Tuning a minibinder against an actinomycete oxidoreductase

The surface this binder covers is a largely hydrophobic helical patch, bordered by a short strand and by loops, with positively charged side chains around its rim. It belongs to an NAD(P)-dependent oxidoreductase from Actinomycetes, and the binder is a helical miniprotein of 65 residues. All structures and binding outcomes described here come from computation, not experiment.

Target sequence: MKLVVIGANGATGMRIVNRALAQGHEVTAVVRREDAESPAGAARVVADPLDFAALAACAAGHDAILGALGVRSLGRTSLMQRSVAALIDAAGHGAPSRVLVVSAFGVGDTAQAASPFARLLYRTVMRNIFDDKAKAERMLEDSPLEWTVASPGTLSNKPLRPYEATESAKLGTLPGLPSSTRESVADFMVRTVADPTWTRKVAVLRDL

Starting binder: MSKQEKIYLLAIDVYETGIIDLDPEFFKELKEKAKKSDEIAKIVLEFLEQVYKNNGGKDFFEKRR

Folding the sequences together gives this model.
């Protein structure tokens, strides 16, 4: 497939690009700055992924967009909402309607599956980031996009290891503080980009 | 940046990386705030303990005393 990766210079985004290339996909890596690193073998585009016209221009003729924007904010943020708004608008202007977005376990409806301590952590320390992601997920639900949301636990850069992907609607209570490798996120997103069974679903990712 | 903001940022960075890279003097301050019933400091200490255990560690706070 021909894939666009947003946040391609981030830890998750680079792993998505490398795995997609290894699986024989053509990849366009979108980075915001001319001095940003991007994986070799991908076509590199400098563009603002929050500008829907720029996003549509670089995504024209591609099959899907994979979003791996990281949010690092102490205060209120709307980064994920603006990213999803750009994805929706870009799809109306020639970009693909198939999108995959990295969110987080504990966002939105998945909060009910969290342990008492995890809920406390998510409501306090992560509150502003998770509020942004929750609103972004509602925007996806209300959109005509063929979306999939990947919702990992606490991320790590460890190598790929066994993990489970569970639909949020089938999720029971998860104990402790769930964790995921960025390699598992990349594996899931690349494997499922063409899988219609994950269309309009939230996948909770958890290391085994 | 205030001490409270540094505590939040530590936790956000650990959440995103799974790596605990912590200045020993700041760790002492974090522990002191938790002893004085600072709720965020207590939450972040427990979070660091769980991340350390998830990474295969055992007595995180004993090793860093």

The binder's first helix runs past target R72, L74, V125 and I129 and ends near target L155 and R182. Its third helix lies over target F117, L121 and L177. Each trial makes swaps in the reference, meaning the best design so far, which is initially the starting binder.

1. What happens with Y8→N/L9→N, which puts small amides in the first helix? Predicted affinity falls. Y8 lay against target V125, and L9 against target R72 and L74, whereas both asparagines reach only L74. Binder I40 picks up V125 and new hydrogen bonds form elsewhere, but binder Y15 loses its backbone bond to target L155 and binder E16 its salt bridge to target R182. Amides probably make a poor cover for this greasy spot.

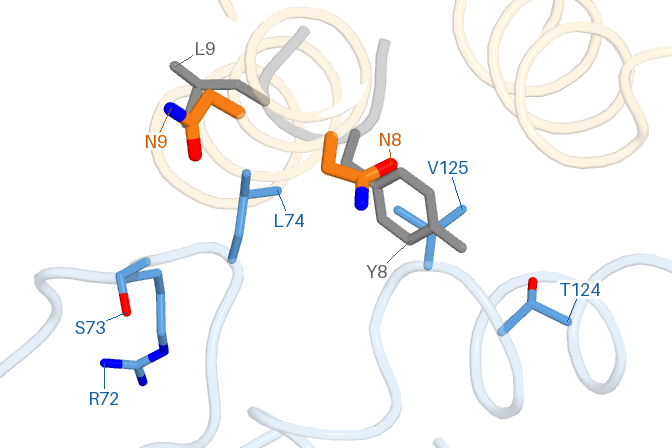
Y8→N/L9→N near target R72, L74 and V125, with old side chains in gray, new ones in orange and target residues in blue. Only one of the repeated predictions is pictured each time, with dashes for its possible hydrogen bonds; the text counts only contacts that most of the models share.

2. How does the third helix take I40→T/E46→S? The variant is a poorer predicted binder. I40 only grazed target T124 and threonine makes no lasting contact, while S46 still meets target F117. Binder I43 slips off T124, and the same links to target L155 and R182 disappear. Small shifts here may travel along the interface.

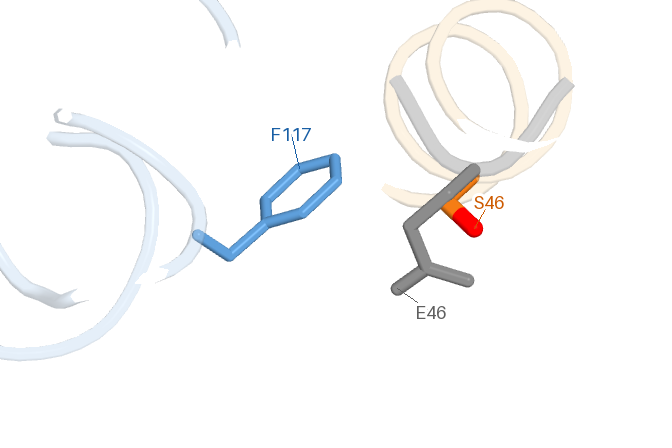
E46→S beside target F117.

3. Does E5→R/E46→D, reversing one charge and shortening another acid, make a difference? Computed binding goes down. The new residues keep the old partners, target L74 and F117 respectively. Binder N54 gains a backbone hydrogen bond with target K158, but binder I43 leaves F117, and the L155 bond of binder Y15 and the R182 salt bridge go again. Neither swap can be singled out.

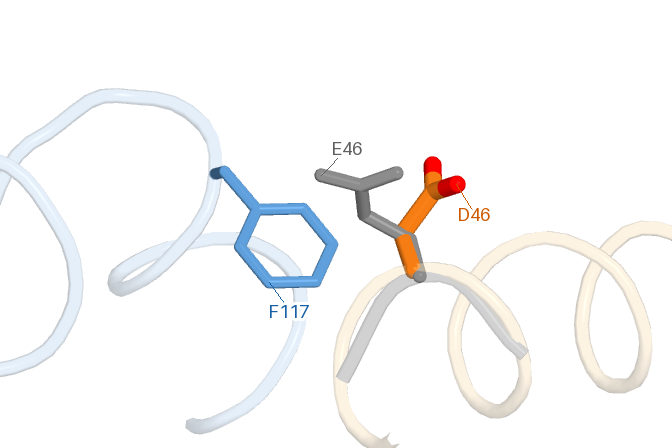
E46→D next to target F117.

4. What about E5→I/N54→Q, at opposite ends of the interface? This pair is predicted to weaken binding. I5 touches target L74 as the glutamate did. Q54 keeps the hydrogen bond to the backbone of target L177 and adds one with target K158, and binder F47 reaches target T154. These added contacts leave the decline unexplained.

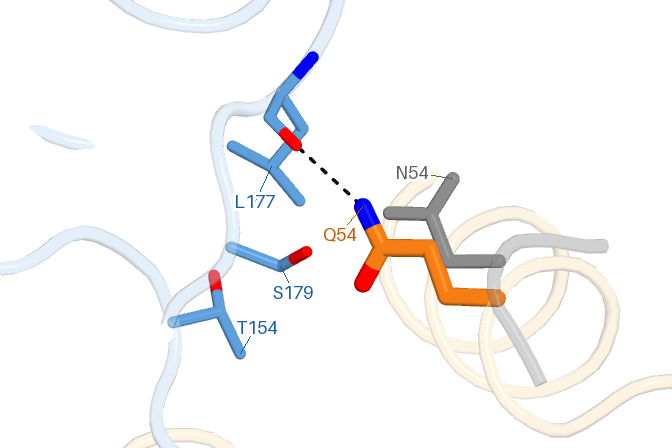
N54→Q among target T154, L177 and S179.

5. What comes of enlarging two side chains with D13→E/V44→Y? Predicted affinity falls steeply, and the binder can no longer be placed reliably on the target. D13 formed a salt bridge with target R72, and V44 just brushed target V125. A tyrosine may crowd that spot, or the longer acid may misalign the bridge.

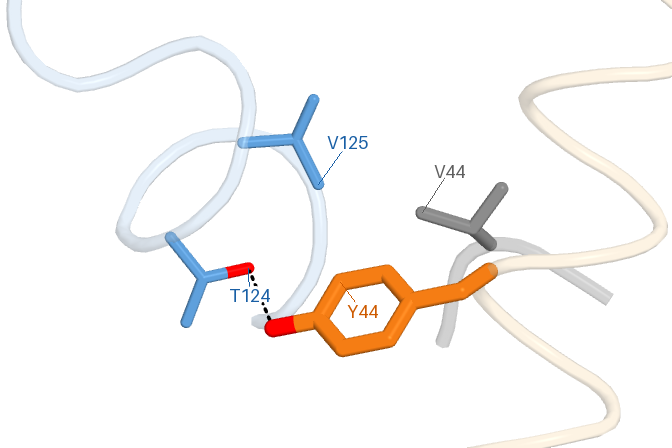
V44→Y near target T124 and V125.

6. How does I12→V/E46→Y, one side chain trimmed and one made aromatic, fare? Predicted binding is reduced. V12 keeps target I129 and also touches target R72, and Y46 stays on target F117. The tip of the first helix rearranges: binder T17 gains hydrogen bonds with target N157 and R182, but binder Y15 and G18 both let go of the target L155 backbone, and the R182 salt bridge breaks. The new bonds seem a poor trade for the old.

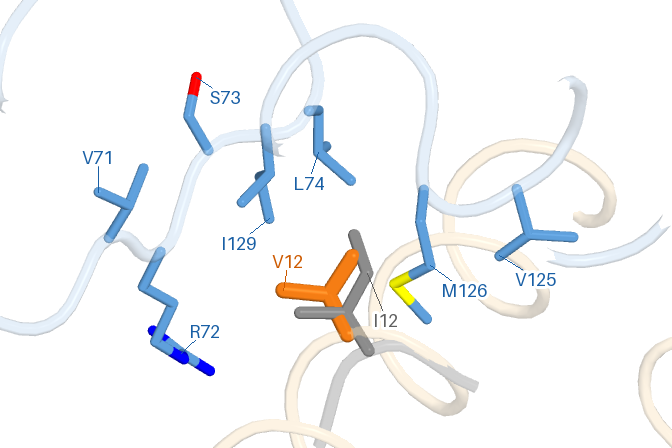
I12→V with target R72, L74, V125, M126 and I129.

7. What follows from E5→D/Y15→Q, which shrinks two residues of the first helix? Predicted affinity rises sharply, and this design becomes the reference. D5 still touches target L74. Y15 rested against target M126, F130 and T154; glutamine gives up F130, keeps the others and the backbone bond to target L155, and adds a hydrogen bond to T154. A slimmer side chain able to pair with that threonine plausibly fits better, though D5 may share the credit.

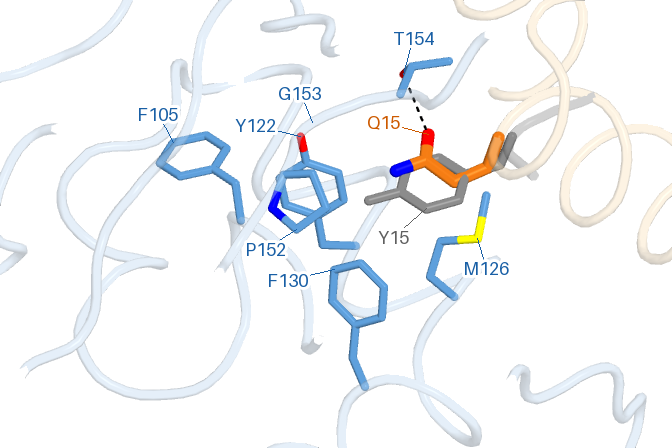
Y15→Q among target M126, F130, G153 and T154.

8. Does T17→S/Q50→E, a pair that changes shape very little, matter? Computed binding goes down a long way, leaving no trustworthy model of the complex. T17 sat lightly against target L155, S156, N157 and R182, while Q50 lay on target F117 and L177. A charge may be costly between those hydrophobic side chains, although the serine could also contribute.

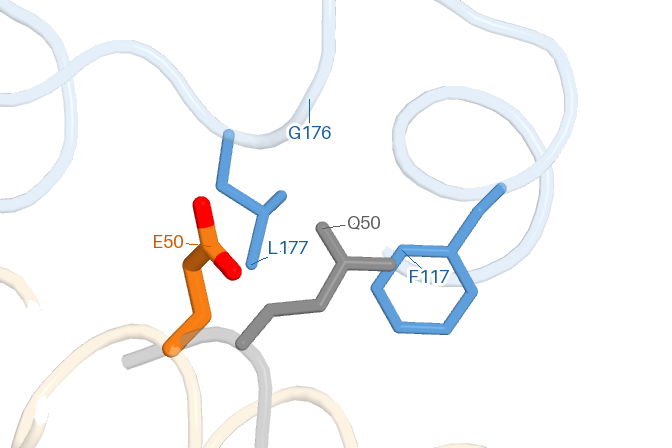
Q50→E by target F117, G176 and L177.

9. What do the nonpolar swaps Q15→M/K33→A do? They give a poorer predicted binder. Position 33, in the second helix, has no stable contact with the target either way. M15 spreads onto target L121 and Y122 but loses the hydrogen bonds to target T154 and L155. The R182 salt bridge and the bond from binder N55 to target K158 also vanish. This suggests that polar pairing matters more at position 15 than extra hydrophobic contact.

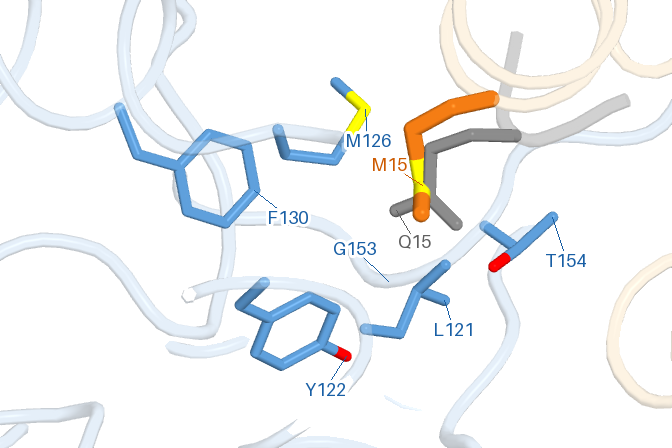
Q15→M with target L121, Y122, M126 and T154.

10. Next, what does T17→D/N55→W bring? Predicted binding is greatly reduced, and the binder's position becomes uncertain. The acid replaces a threonine that skimmed the target near N157 and R182, and tryptophan replaces a hydrogen-bond partner of target K158. Charge at one site or bulk at the other could be responsible.

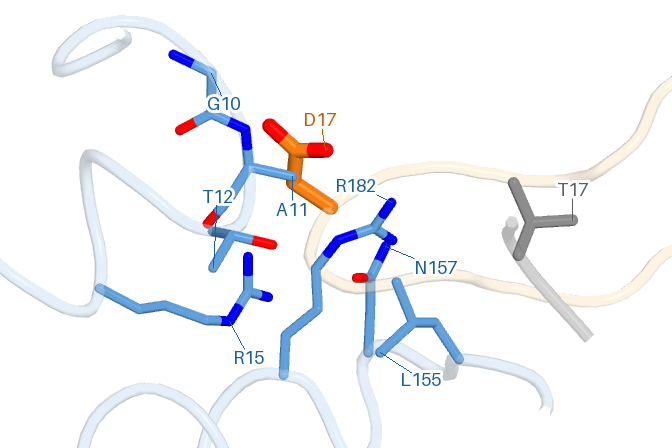
T17→D, laid onto the reference pose, near target L155, N157 and R182.

11. What if two acids turn nonpolar, as in E16→L/E46→A? Predicted affinity falls a great deal. L16 keeps the backbone hydrogen bond to target R182 and leans on target R72, but it cannot form the salt bridge with R182. A46 still touches target F117. The missing charge pair is the likeliest cause.

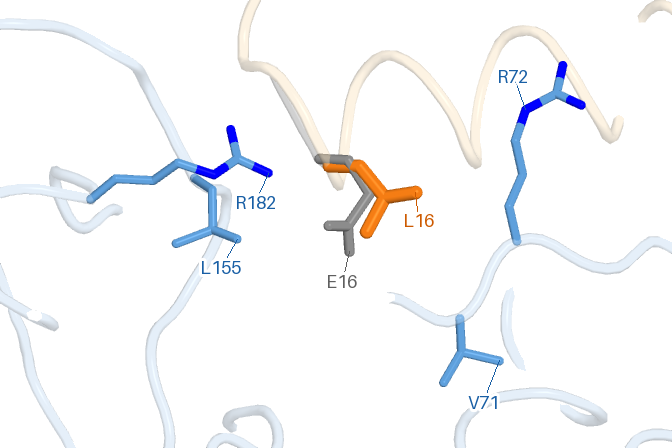
E16→L with target R72, L155 and R182.

12. How does exchanging hydrophobic residues in I43→L/F47→I turn out? It is predicted to weaken binding severely, and no dependable complex emerges. I43 nestled against target F117, L120, L121 and T124, and F47 against target F117, L121 and L177. Both replacements are greasy too, so this patch seems to need particular shapes and sizes.

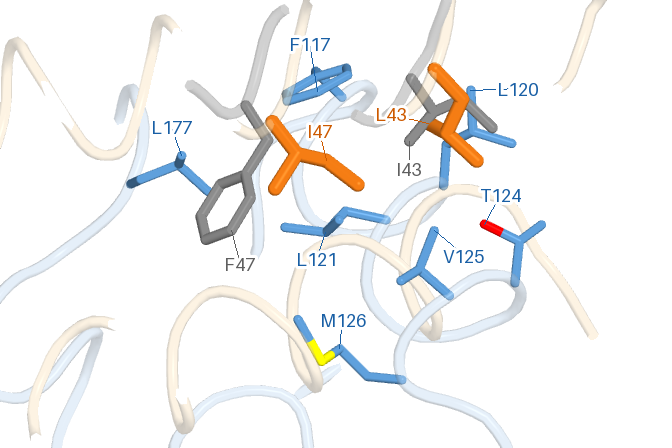
I43→L/F47→I, laid onto the reference pose, over target F117, L120, L121 and L177.

13. And I12→F/N55→Q, with a larger side chain at each site? Predicted binding is improved, and both swaps join the reference. I12 contacted only target I129, whereas the ring of F12 also reaches target S73, L74, V125 and M126. Binder I43 gains V125 as well. Q55 loses the hydrogen bond to target K158 and only grazes it, so filling the space between the target's loop and helix is the more likely source of the gain.

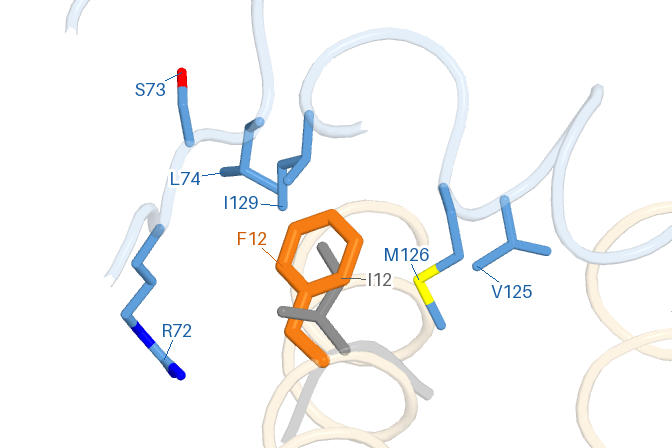
I12→F among target S73, L74, V125, M126 and I129.

14. What is the effect of E16→S/Q50→E, removing one acid and adding another? The result is a much poorer predicted binder. S16 retains the backbone hydrogen bond to target R182 without the salt bridge, and E50 keeps target L177 but leaves target F117. Both changes echo earlier losses, in trials 11 and 8, though neither is tested alone.

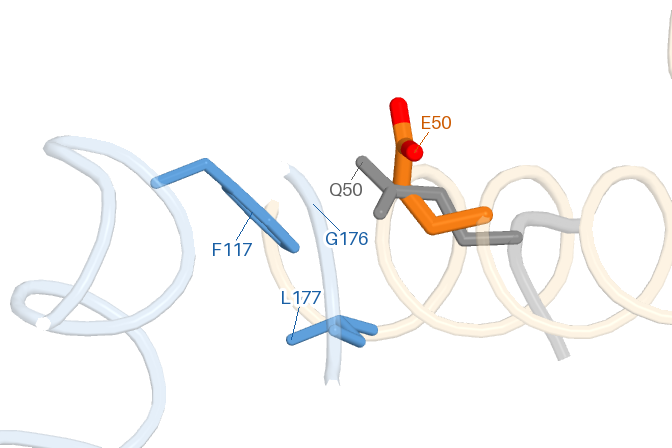
Q50→E alongside target F117, G176 and L177.

15. How does the design respond to G18→Q/E46→Q? Computed binding goes down heavily, and the model settles on no reliable arrangement. E46 lay on target F117, while G18, in the loop after the first helix, bonded backbone to backbone with target L155. Glycine can adopt turns that strain other residues, so adding a side chain may disrupt that pairing.

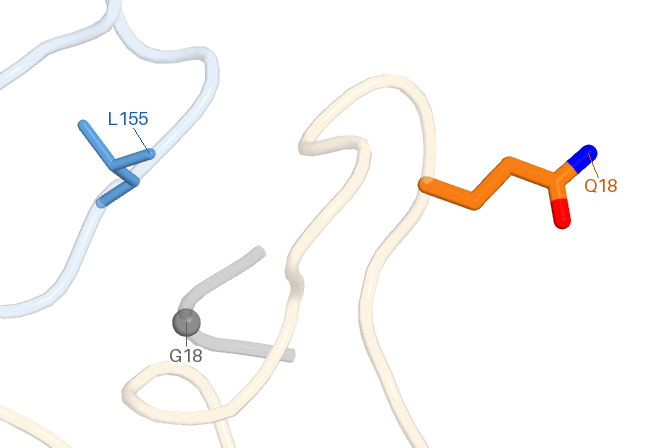
G18→Q, laid onto the reference pose, beside target L155.

16. Where does F12→L/V51→D lead? Predicted affinity falls drastically, and the way the two proteins meet is left in doubt. Leucine replaces the ring that spanned target L74, V125, M126 and I129. V51 only just reached target T154 and L177, but an aspartate there may be poorly solvated and is less suited to a helix. Either swap could account for the drop.

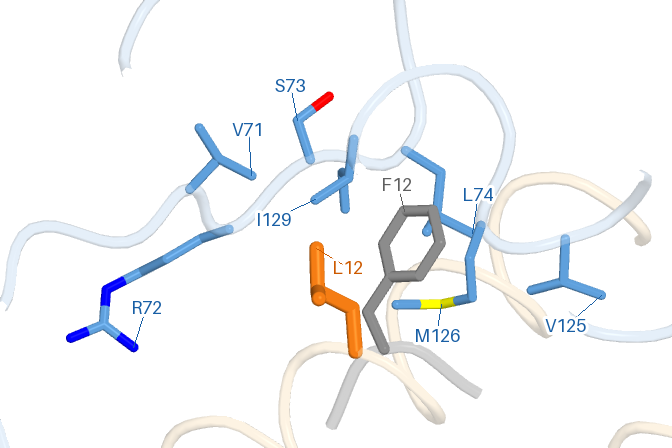
F12→L with target S73, L74, V125, M126 and I129.

17. What does S2→T/E46→R, which includes a charge reversal, change? Predicted binding is essentially unchanged, and the reference stays. Position 2 makes no persistent contact with the target before or after. R46 meets target F117 as glutamate did, though binder Q50 loses touch with that ring. Position 46 apparently does not need a negative charge.

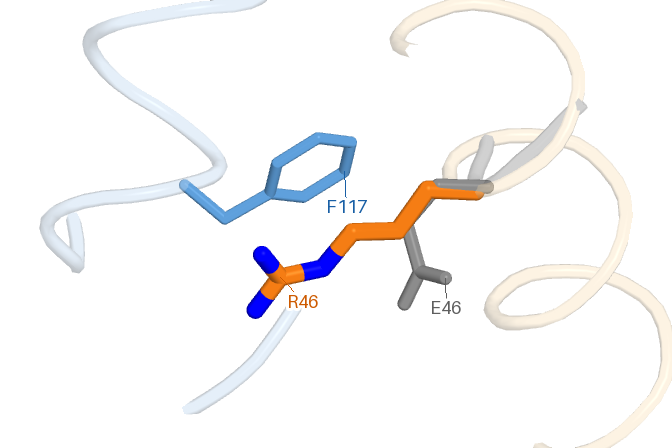
E46→R against target F117.

18. How does D5→Q/N54→I work out? Predicted binding is sharply reduced, with no credible placement of the binder. D5 touched target L74, and N54 hydrogen-bonded to the backbone of target L177. An isoleucine side chain cannot make that bond, which may explain the loss, though the swap at position 5 cannot be excluded.

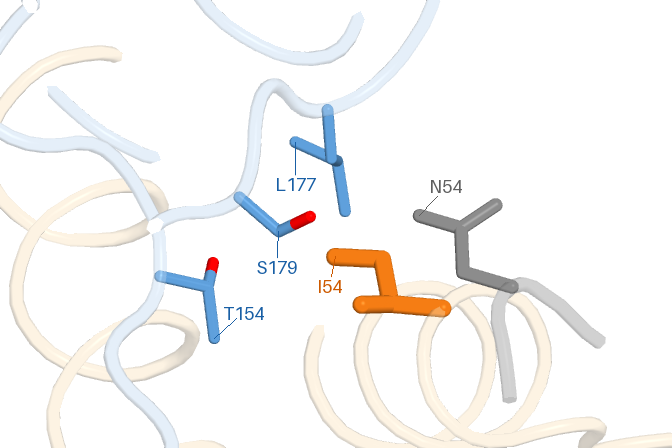
N54→I, laid onto the reference pose, near target T154, L177 and S179.

The best design overall comes from trial 13 and carries E5→D/I12→F/Y15→Q/N55→Q. It is a far better predicted binder than the start, and its interface is modelled with confidence.

Final binder: MSKQDKIYLLAFDVQETGIIDLDPEFFKELKEKAKKSDEIAKIVLEFLEQVYKNQGGKDFFEKRR

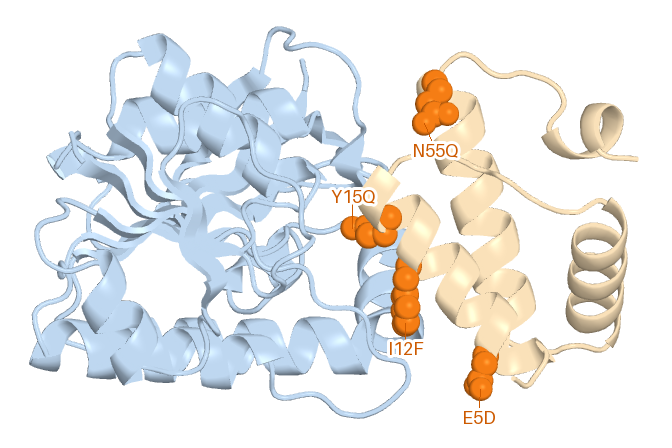
The whole final complex, with the target in pale blue, the binder in pale orange and side chains that differ from the start as orange spheres.

What does this target want from a binder? Since the swaps come in pairs, each preference is an inference. The predictions favor a hydrophobic center: an aromatic ring at binder position 12 between target L74, V125, M126 and I129, flanked by binder Y8 and L9, with binder I43 and F47 covering the patch around target F117 and L121.

Around that center they favor well-placed polar groups. Binder Q15 pairs with target T154, and binder Q15 and G18 hold the backbone of target L155. Binder D13 and E16 form salt bridges with target R72 and R182, and binder N54 bonds to the backbone of target L177. The favored design also keeps a short acid at position 5, threonine at 17 and neutral glutamine at 50, while position 46 accepts glutamate or arginine.

The predictions argue against losing the acid at binder position 16, adding one at 50 or 51, replacing G18, reshaping I43 and F47, or putting bulk at 44. They also discourage trading the links to target L155 and R182 for extra contacts elsewhere.